User: The target is a DUF3887 domain-containing protein from Enterobacterales, and the binder is an 85-residue minibinder.

Target sequence: MRKIIKGMLVVSLFATATSAFAVGDPDANFAKTDCNSPKVRAMLIESYNDLLKSQNAEFTAIDAYDQKTVKGGLNVLTCYGTYEFSDGDKLAVTYKLYKNSLGQFINFFEPDE

Starting design: QEEKEPSDAAMKSFLKNLKKILSKKQRLKFYQRGALEGGGNIEKSFRVMLSFRKSLPESQRKKFLEAVAALFKNNPKFQEELKKQ

Predicted starting complex, target first:
Amino acid sequence: MRKIIKGMLVVSLFATATSAFAVGDPDANFAKTDCNSPKVRAMLIESYNDLLKSQNAEFTAIDAYDQKTVKGGLNVLTCYGTYEFSDGDKLAVTYKLYKNSLGQFINFFEPDE
Amino acid sequence: QEEKEPSDAAMKSFLKNLKKILSKKQRLKFYQRGALEGGGNIEKSFRVMLSFRKSLPESQRKKFLEAVAALFKNNPKFQEELKKQ
Repeated sequence: MRKIIKGMLVVSLFATATSAFAVGDPDANFAKTDCNSPKVRAMLIESYNDLLKSQNAEFTAIDAYDQKTVKGGLNVLTCYGTYEFSDGDKLAVTYKLYKNSLGQFINFFEPDE
Repeated sequence: QEEKEPSDAAMKSFLKNLKKILSKKQRLKFYQRGALEGGGNIEKSFRVMLSFRKSLPESQRKKFLEAVAALFKNNPKFQEELKKQ
């Protein structure tokens, strides 16, 4: 029935472990985040692969490069760049990180039309 | 049986059918919508599939809905909904 709670595992390095009394994830400020840094590119790949695995996709993301920081601030991050997949395809994809109404970080990926 | 989840075999066939019907971009969009809206509930997953078809060109909608129908062939409630499409 259910895979692990998406988004929380991927963002845990930037948002420290949640306390037992808190609903949602701790605040994180991405104002100085560089989407093209190796650390963020690694997080992008891991986050996409968590999504793809949860949906039983037959391919994985193997690279995320030429990433632009479109937006960065308190509890928000938008990156845009190229992803390479294990089947050889390369696509430009927008990544958004934001909190839902319960304060949980959500990873959202949308390839270009 | 009326709200039974598809078997693993039915799910594998569905994913194989999606590869024949949808481009990779379309499959990536489908996966993202499923992850946000369909998790944890067979009825929500079905609703995501019905809603997602609206984003497809008309030429793909029939084959996509046929794949959905095959996935849920043992669910009479969903079969009735599919006939209305």

How does this design sit on the target?

Expert: Every structure and binding outcome here comes from prediction, and none has been measured. The binder's second helix supplies most of the interface. Its L28 rests among target Y48, F59, F85 and P111, while its Y31 lies against target L52, Q55, A57 and F59. Binder K24, K25 and K29 reach acidic stretches around target D87, D89 and E113. Binder Q32 hydrogen-bonds to the backbone of target F109, and binder L36 touches target F108. From the first helix, binder L15 meets target N56.

User: What does R27→I + A35→Y do?

Expert: Both sit on the binder's second helix, where R27 only grazes target E58 and F59, and A35 brushes target L51 and Q55. The calculation favors this mutant, which becomes the running best. In a shifted pose, I27 lies against target F59, and Y35 contacts target Q55 with hydrogen bonds involving the backbone. Binder L36 moves from target F108 to Q55 and N56. Isoleucine plausibly suits an aromatic neighbor, but neither mutation can take the credit alone.

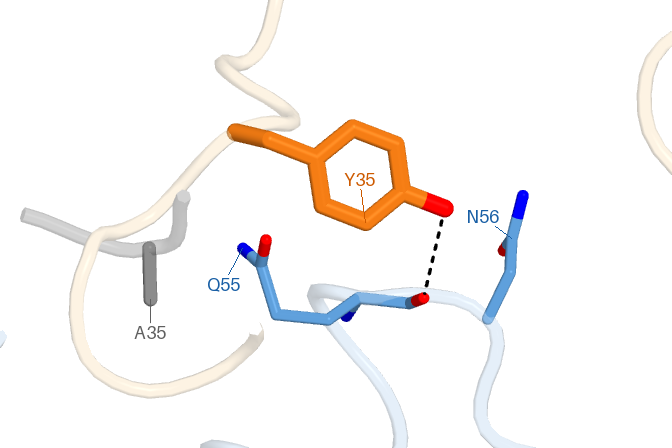
A35→Y near target Q55 and N56, with the old binder laid onto the new pose, the old side chain gray, the new one orange and target residues blue. These views use one predicted model apiece and draw its polar contacts as dashes; some don't hold up in repeat predictions, and the text doesn't count them.

User: What about Y35→S?

Expert: This replaces the tyrosine that engages target Q55. The mutant is expected to be a weaker binder than the running best. Serine only skims the target, the pose shifts, and binder I27 loses target F59. Serine's low preference for helices may unsettle this stretch.

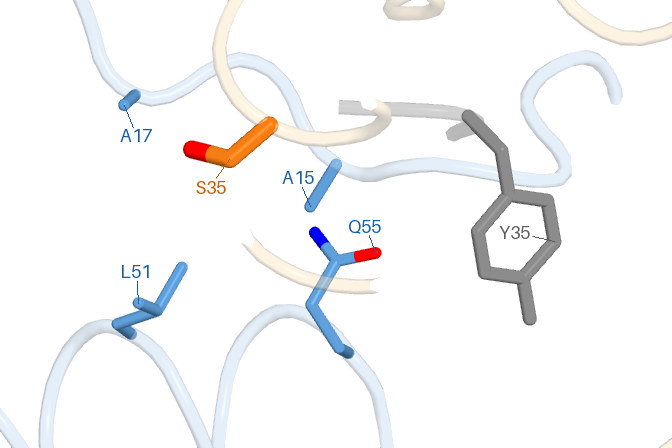
Y35→S with target A15, A17, L51 and Q55, the old binder laid onto the new pose.

User: And K44→L?

Expert: Binder K44, on the third helix, has no lasting contact with the target. The mutation is strongly disfavored by the calculation. Leucine makes no steady contact either, yet binder I27 loses target F59 and binder Y35 loses its hydrogen bonds to target Q55. Local contacts do not explain this distant effect.

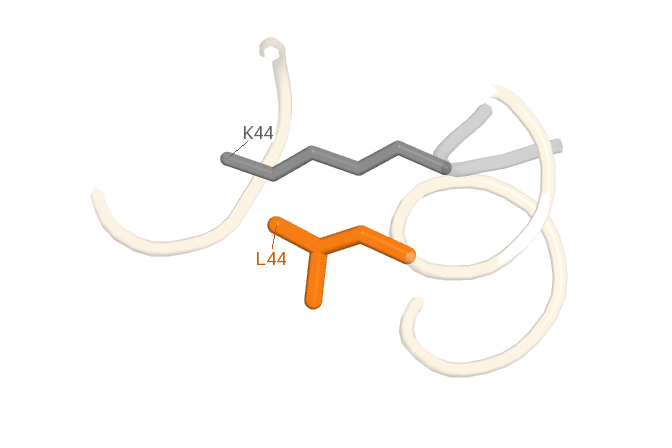
K44→L, with no target residue close enough to be drawn.

User: How does K19→M + K24→R fare?

Expert: Binder K19, on the first helix, forms a salt bridge with target E58. Binder K24 pairs with target D87 and D89 while lying along F59, F85 and L91. A much weaker binder is expected. M19 trades its salt bridge for contact with target F59, R24 keeps its bridges but loses target F85, and the pose shifts. Either the missing charge pair or arginine's broader tip could be responsible.

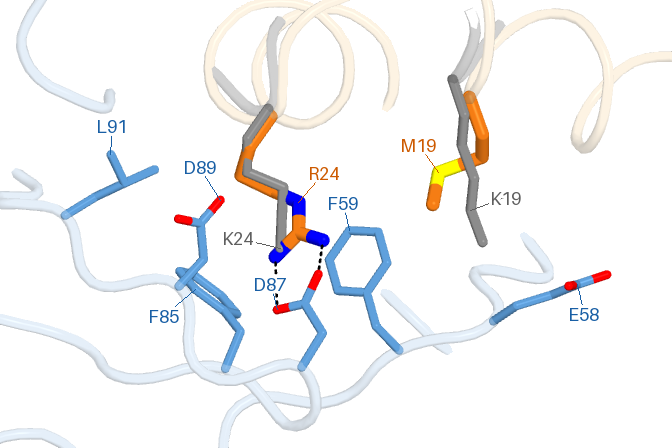
K19→M + K24→R with target E58, F59, F85, D87, D89 and L91.

User: What happens with Y31→S?

Expert: The binder's Y31 spans target L52, Q55, A57 and F59. The calculation heavily disfavors the change. Serine retains only target Q55 and the pose shifts, suggesting that a small polar side chain cannot cover the surface the ring does.

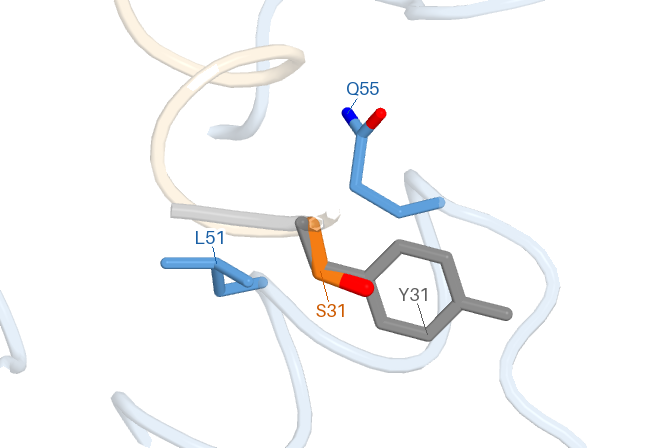
Y31→S beside target L51 and Q55, the old binder laid onto the new pose.

User: And Y31→R at the same position?

Expert: Again the ring lying between target L52 and F59 is replaced. This mutant is expected to be a far weaker binder, and it has no reliable pose. Arginine has length, but a flexible, charged chain is probably a poor substitute for a flat ring on this partly hydrophobic patch.

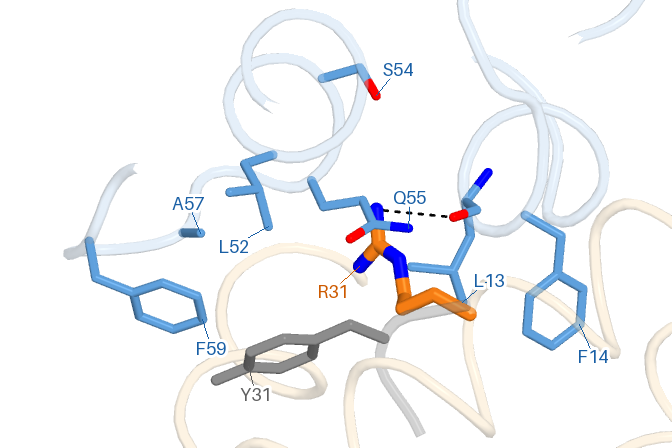
Y31→R with target L13, F14, L52, S54, Q55, A57 and F59.

User: What does Q32→K do?

Expert: Binder Q32 touches target F108 and hydrogen-bonds to the F109 backbone. Lysine is sharply disfavored by the calculation, and the binder's placement becomes uncertain. Glutamine's amide can both donate and accept hydrogen bonds, which may suit a strand backbone better than a charged amine does.

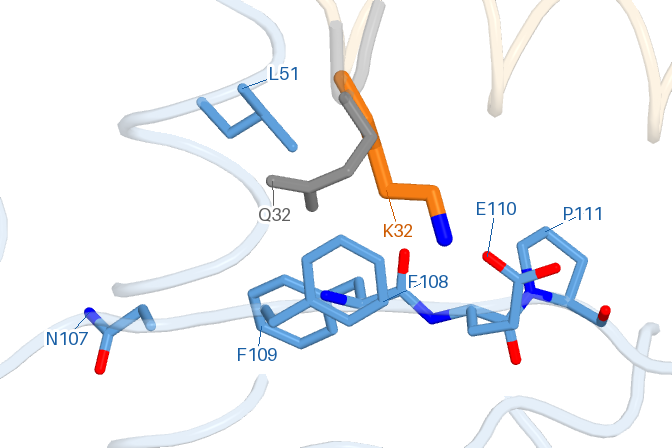
Q32→K laid onto the earlier pose, with target L51, N107, F108, F109, E110 and P111.

User: How about K19→H + L28→V?

Expert: Binder K19 pairs with target E58, and binder L28 nestles among target Y48, F59, F85 and P111. The pair is expected to make a much weaker binder, with no dependable pose to inspect. Valine may be too short for the hydrophobic pocket, though histidine may also give up the salt bridge.

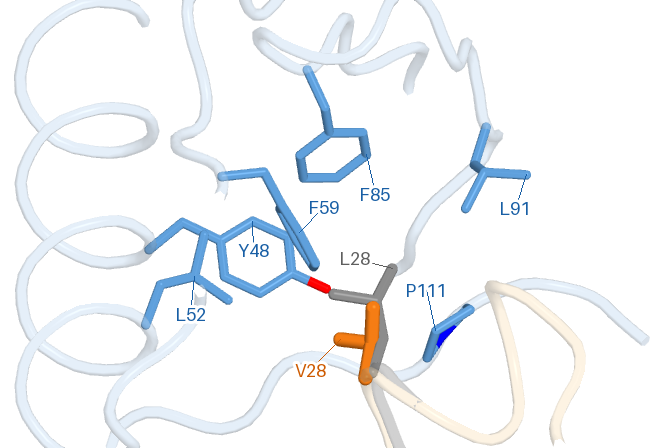
L28→V laid onto the earlier pose, with target Y48, L52, F59, F85, L91 and P111.

User: And L28→V + L36→P?

Expert: Binder L28 fills that pocket, while binder L36 touches target Q55 and N56 and hydrogen-bonds to Q55 through its backbone. The calculation strongly disfavors this mutant and cannot place it with confidence. Valine is again a suspect, but proline can disrupt a helix, so the causes stay entangled.

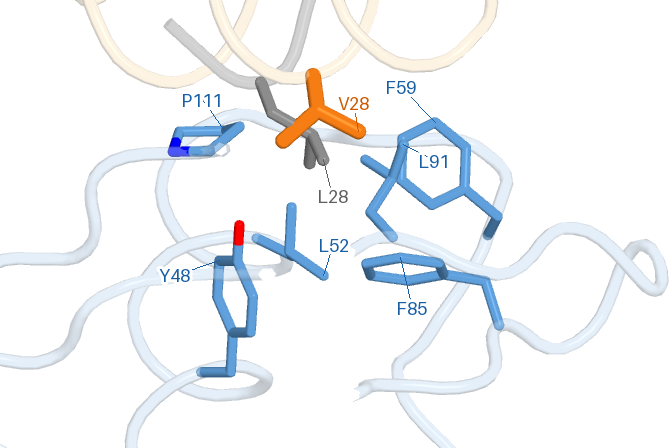
L28→V among target Y48, L52, F59, F85, L91 and P111.

User: What about K24→N?

Expert: Binder K24 runs along target F59, F85 and L91 to reach D87 and D89. With asparagine, a far weaker binder is expected, and no trustworthy pose emerges. A short, neutral side chain presumably supplies neither lysine's hydrophobic stem nor its salt bridges.

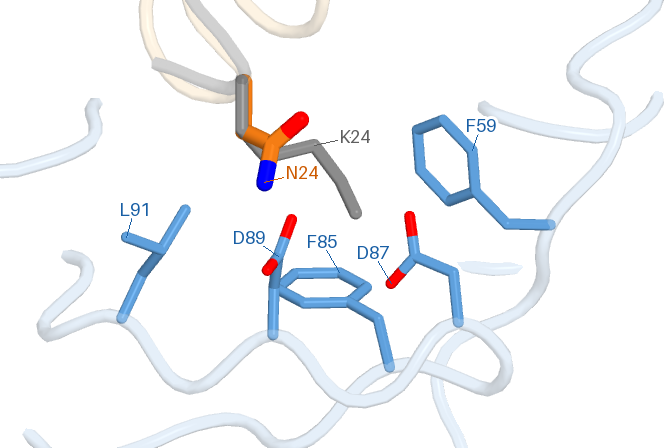
K24→N laid onto the earlier pose, with target F59, F85, D87, D89 and L91.

User: How does K24→R + I27→M compare?

Expert: Binder K24 bridges to target D87 and D89, and both it and I27 touch target F59. This mutant is disfavored by the calculation. R24 again keeps the salt bridges without target F85, M27 finds no steady partner, and binder L28 loses target Y48. Charge alone may not be enough at position 24, although the methionine could also account for the decline.

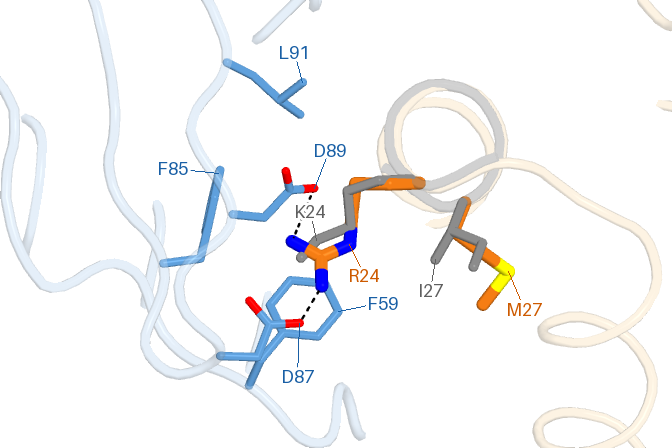
K24→R + I27→M with target F59, F85, D87, D89 and L91.

User: What happens with K25→M?

Expert: Binder K25 lies against target L91, P111, D112 and E113, hydrogen-bonding to the D112 backbone. The mutant is expected to be a much weaker binder, and its pose is unresolved. Methionine is similarly long but uncharged, so lysine's amine probably matters beside the target's acidic tail.

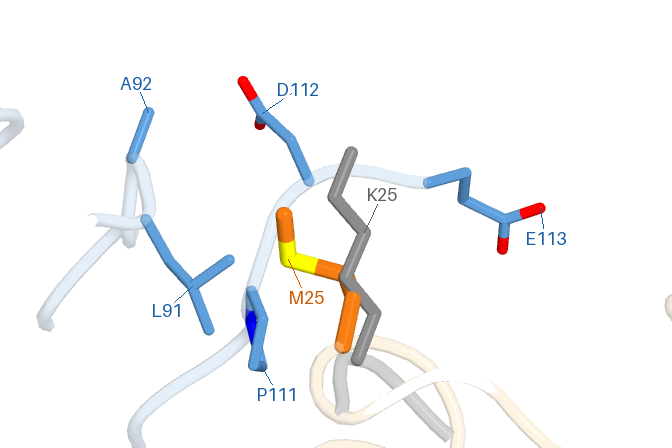
K25→M with target L91, A92, P111, D112 and E113.

User: And L28→I + Q32→V?

Expert: Binder L28 occupies the aromatic pocket, and binder Q32 bonds to the backbone of target F109. The calculation disfavors the pair by a wide margin and yields no convincing pose. Valine's side chain cannot make that hydrogen bond, and both replacements branch close to the backbone, which may suit the helix less well. Their effects cannot be separated.

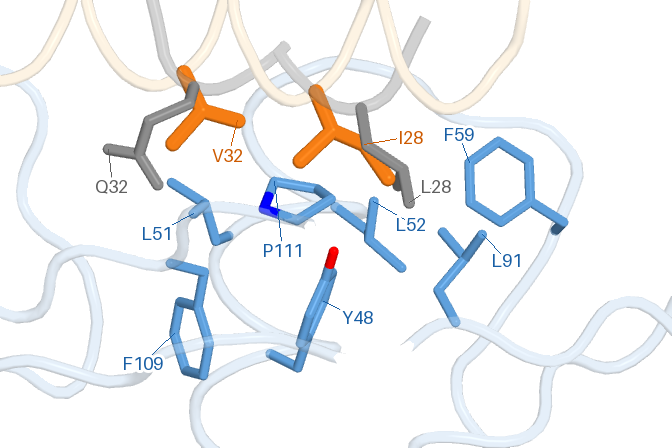
L28→I + Q32→V with target Y48, L51, L52, F59, L91, F109 and P111.

User: What does M11→S + Q32→W do?

Expert: Binder M11, on the first helix, just brushes target N56, while binder Q32 engages target F108 and F109. A far weaker binder is expected. S11 has no steady contact, and W32 meets target L51, N107 and F108 in a shifted pose, without the F109 hydrogen bond. Added bulk seems not to replace that bond, though S11 may contribute to the loss.

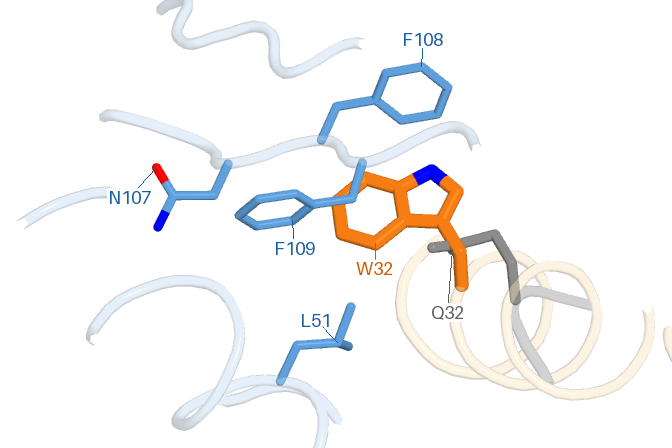
Q32→W with target L51, N107, F108 and F109.

User: How about L15→Q?

Expert: Binder L15 rests against target N56. This mutant is expected to be a stronger binder and becomes the running best. Q15 keeps target N56, adds E58 and hydrogen-bonds to the Q55 backbone. Binder M11 settles against target N56, while binder Y35 leaves target Q55 for L51. An amide likely suits this polar loop better than leucine does.

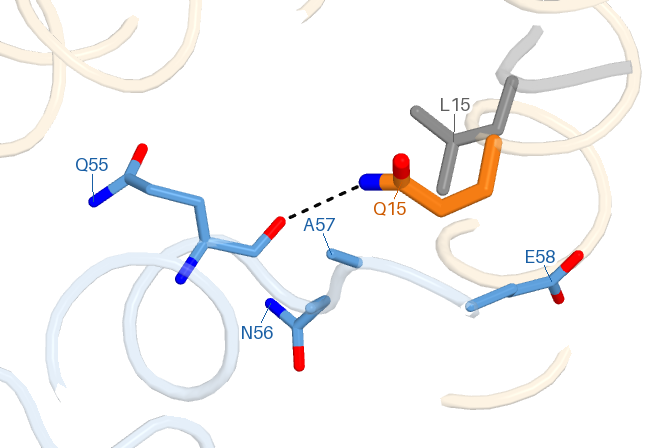
L15→Q with target Q55, N56, A57 and E58.

User: What about L36→M + K84→Q?

Expert: Binder L36 now touches target F108, and binder K84, on the fifth helix, has no steady target contact. The calculation is essentially indifferent, so the running best stays. M36 meets target I106 instead, and Q84 remains without a partner. One hydrophobic contact may simply stand in for another.

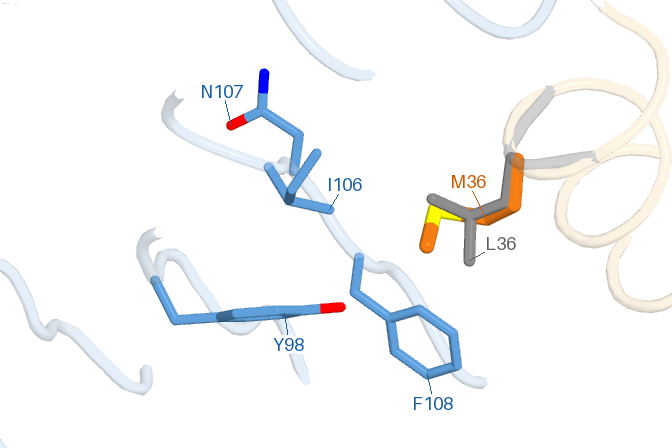
L36→M with target Y98, I106, N107 and F108.

User: And K25→H + K29→N?

Expert: Binder K25 hydrogen-bonds to the backbone of target D112 and E113, while binder K29 forms a salt bridge with target E110 and touches P111. The pair is strongly disfavored by the calculation. The binder adopts a different pose, with H25 against target F59, F85, L91 and P111, and N29 keeping only P111. Losing both lysines probably loosens the hold on the acidic tail.

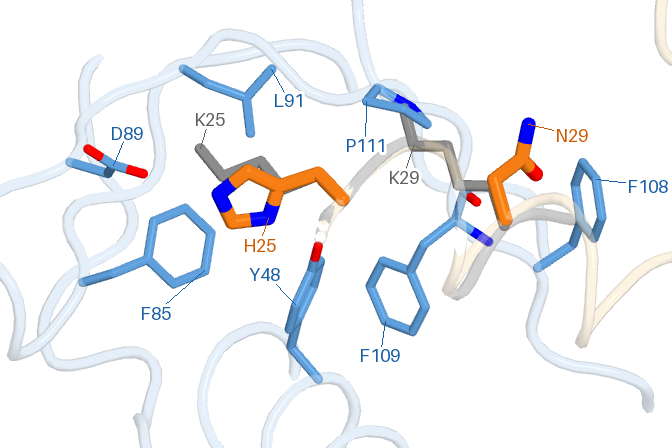
K25→H + K29→N with target Y48, F85, D89, L91, F108, F109 and P111, the old binder laid onto the new pose.

User: What does Y35→A do?

Expert: In the running best, binder Y35 lies against target L51 and S54. Predicted binding is about unchanged, and tyrosine stays. Alanine still reaches target L51, which binder Q32 now touches too, and binder K29 gains packing against target E110. The ring appears dispensable here. Alanine favors helices more than serine does, which could explain their different outcomes, though the serine mutant also lacks Q15.

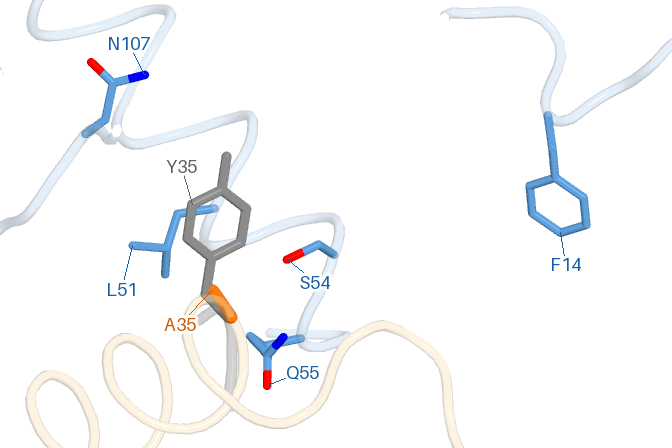
Y35→A with target F14, L51, S54, Q55 and N107.

User: Which design is best overall?

Expert: It carries L15→Q + R27→I + A35→Y, has a confidently predicted interface, and is expected to be a much stronger binder than the start.

Final design: QEEKEPSDAAMKSFQKNLKKILSKKQILKFYQRGYLEGGGNIEKSFRVMLSFRKSLPESQRKKFLEAVAALFKNNPKFQEELKKQ

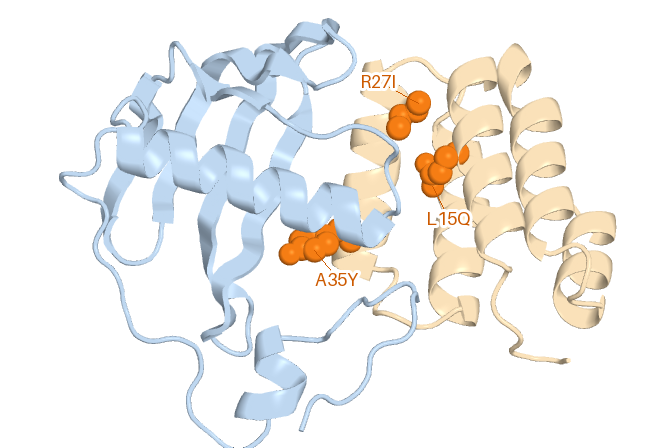
The whole final complex, with the target pale blue, the binder pale orange and the side chains that differ from the start as orange spheres.

User: What does this target want from a binder?

Expert: The predictions favor a helix with a hydrophobic center and polar or charged flanks. At the center, binder L28 fills the pocket of target Y48, F59, F85 and P111, and an aromatic Y31 covers target L52 and F59, with binder I27 alongside. Lysines at binder positions 24, 25 and 29 meet target D87, D89 and the acidic tail. Glutamines at binder positions 15 and 32 hydrogen-bond to the target backbone at Q55 and F109. Binder positions 35 and 36 are more forgiving, accepting alanine and methionine respectively.

The predictions disfavor removing the charge at binder 24 or 25, serine or arginine at 31, lysine at 32, serine at 35, and leucine at 44 despite its lack of steady target contact. Arginine at 24, valine or isoleucine at 28, asparagine at 29, valine or tryptophan at 32 and proline at 36 also look worth avoiding, though that evidence comes only from paired mutations.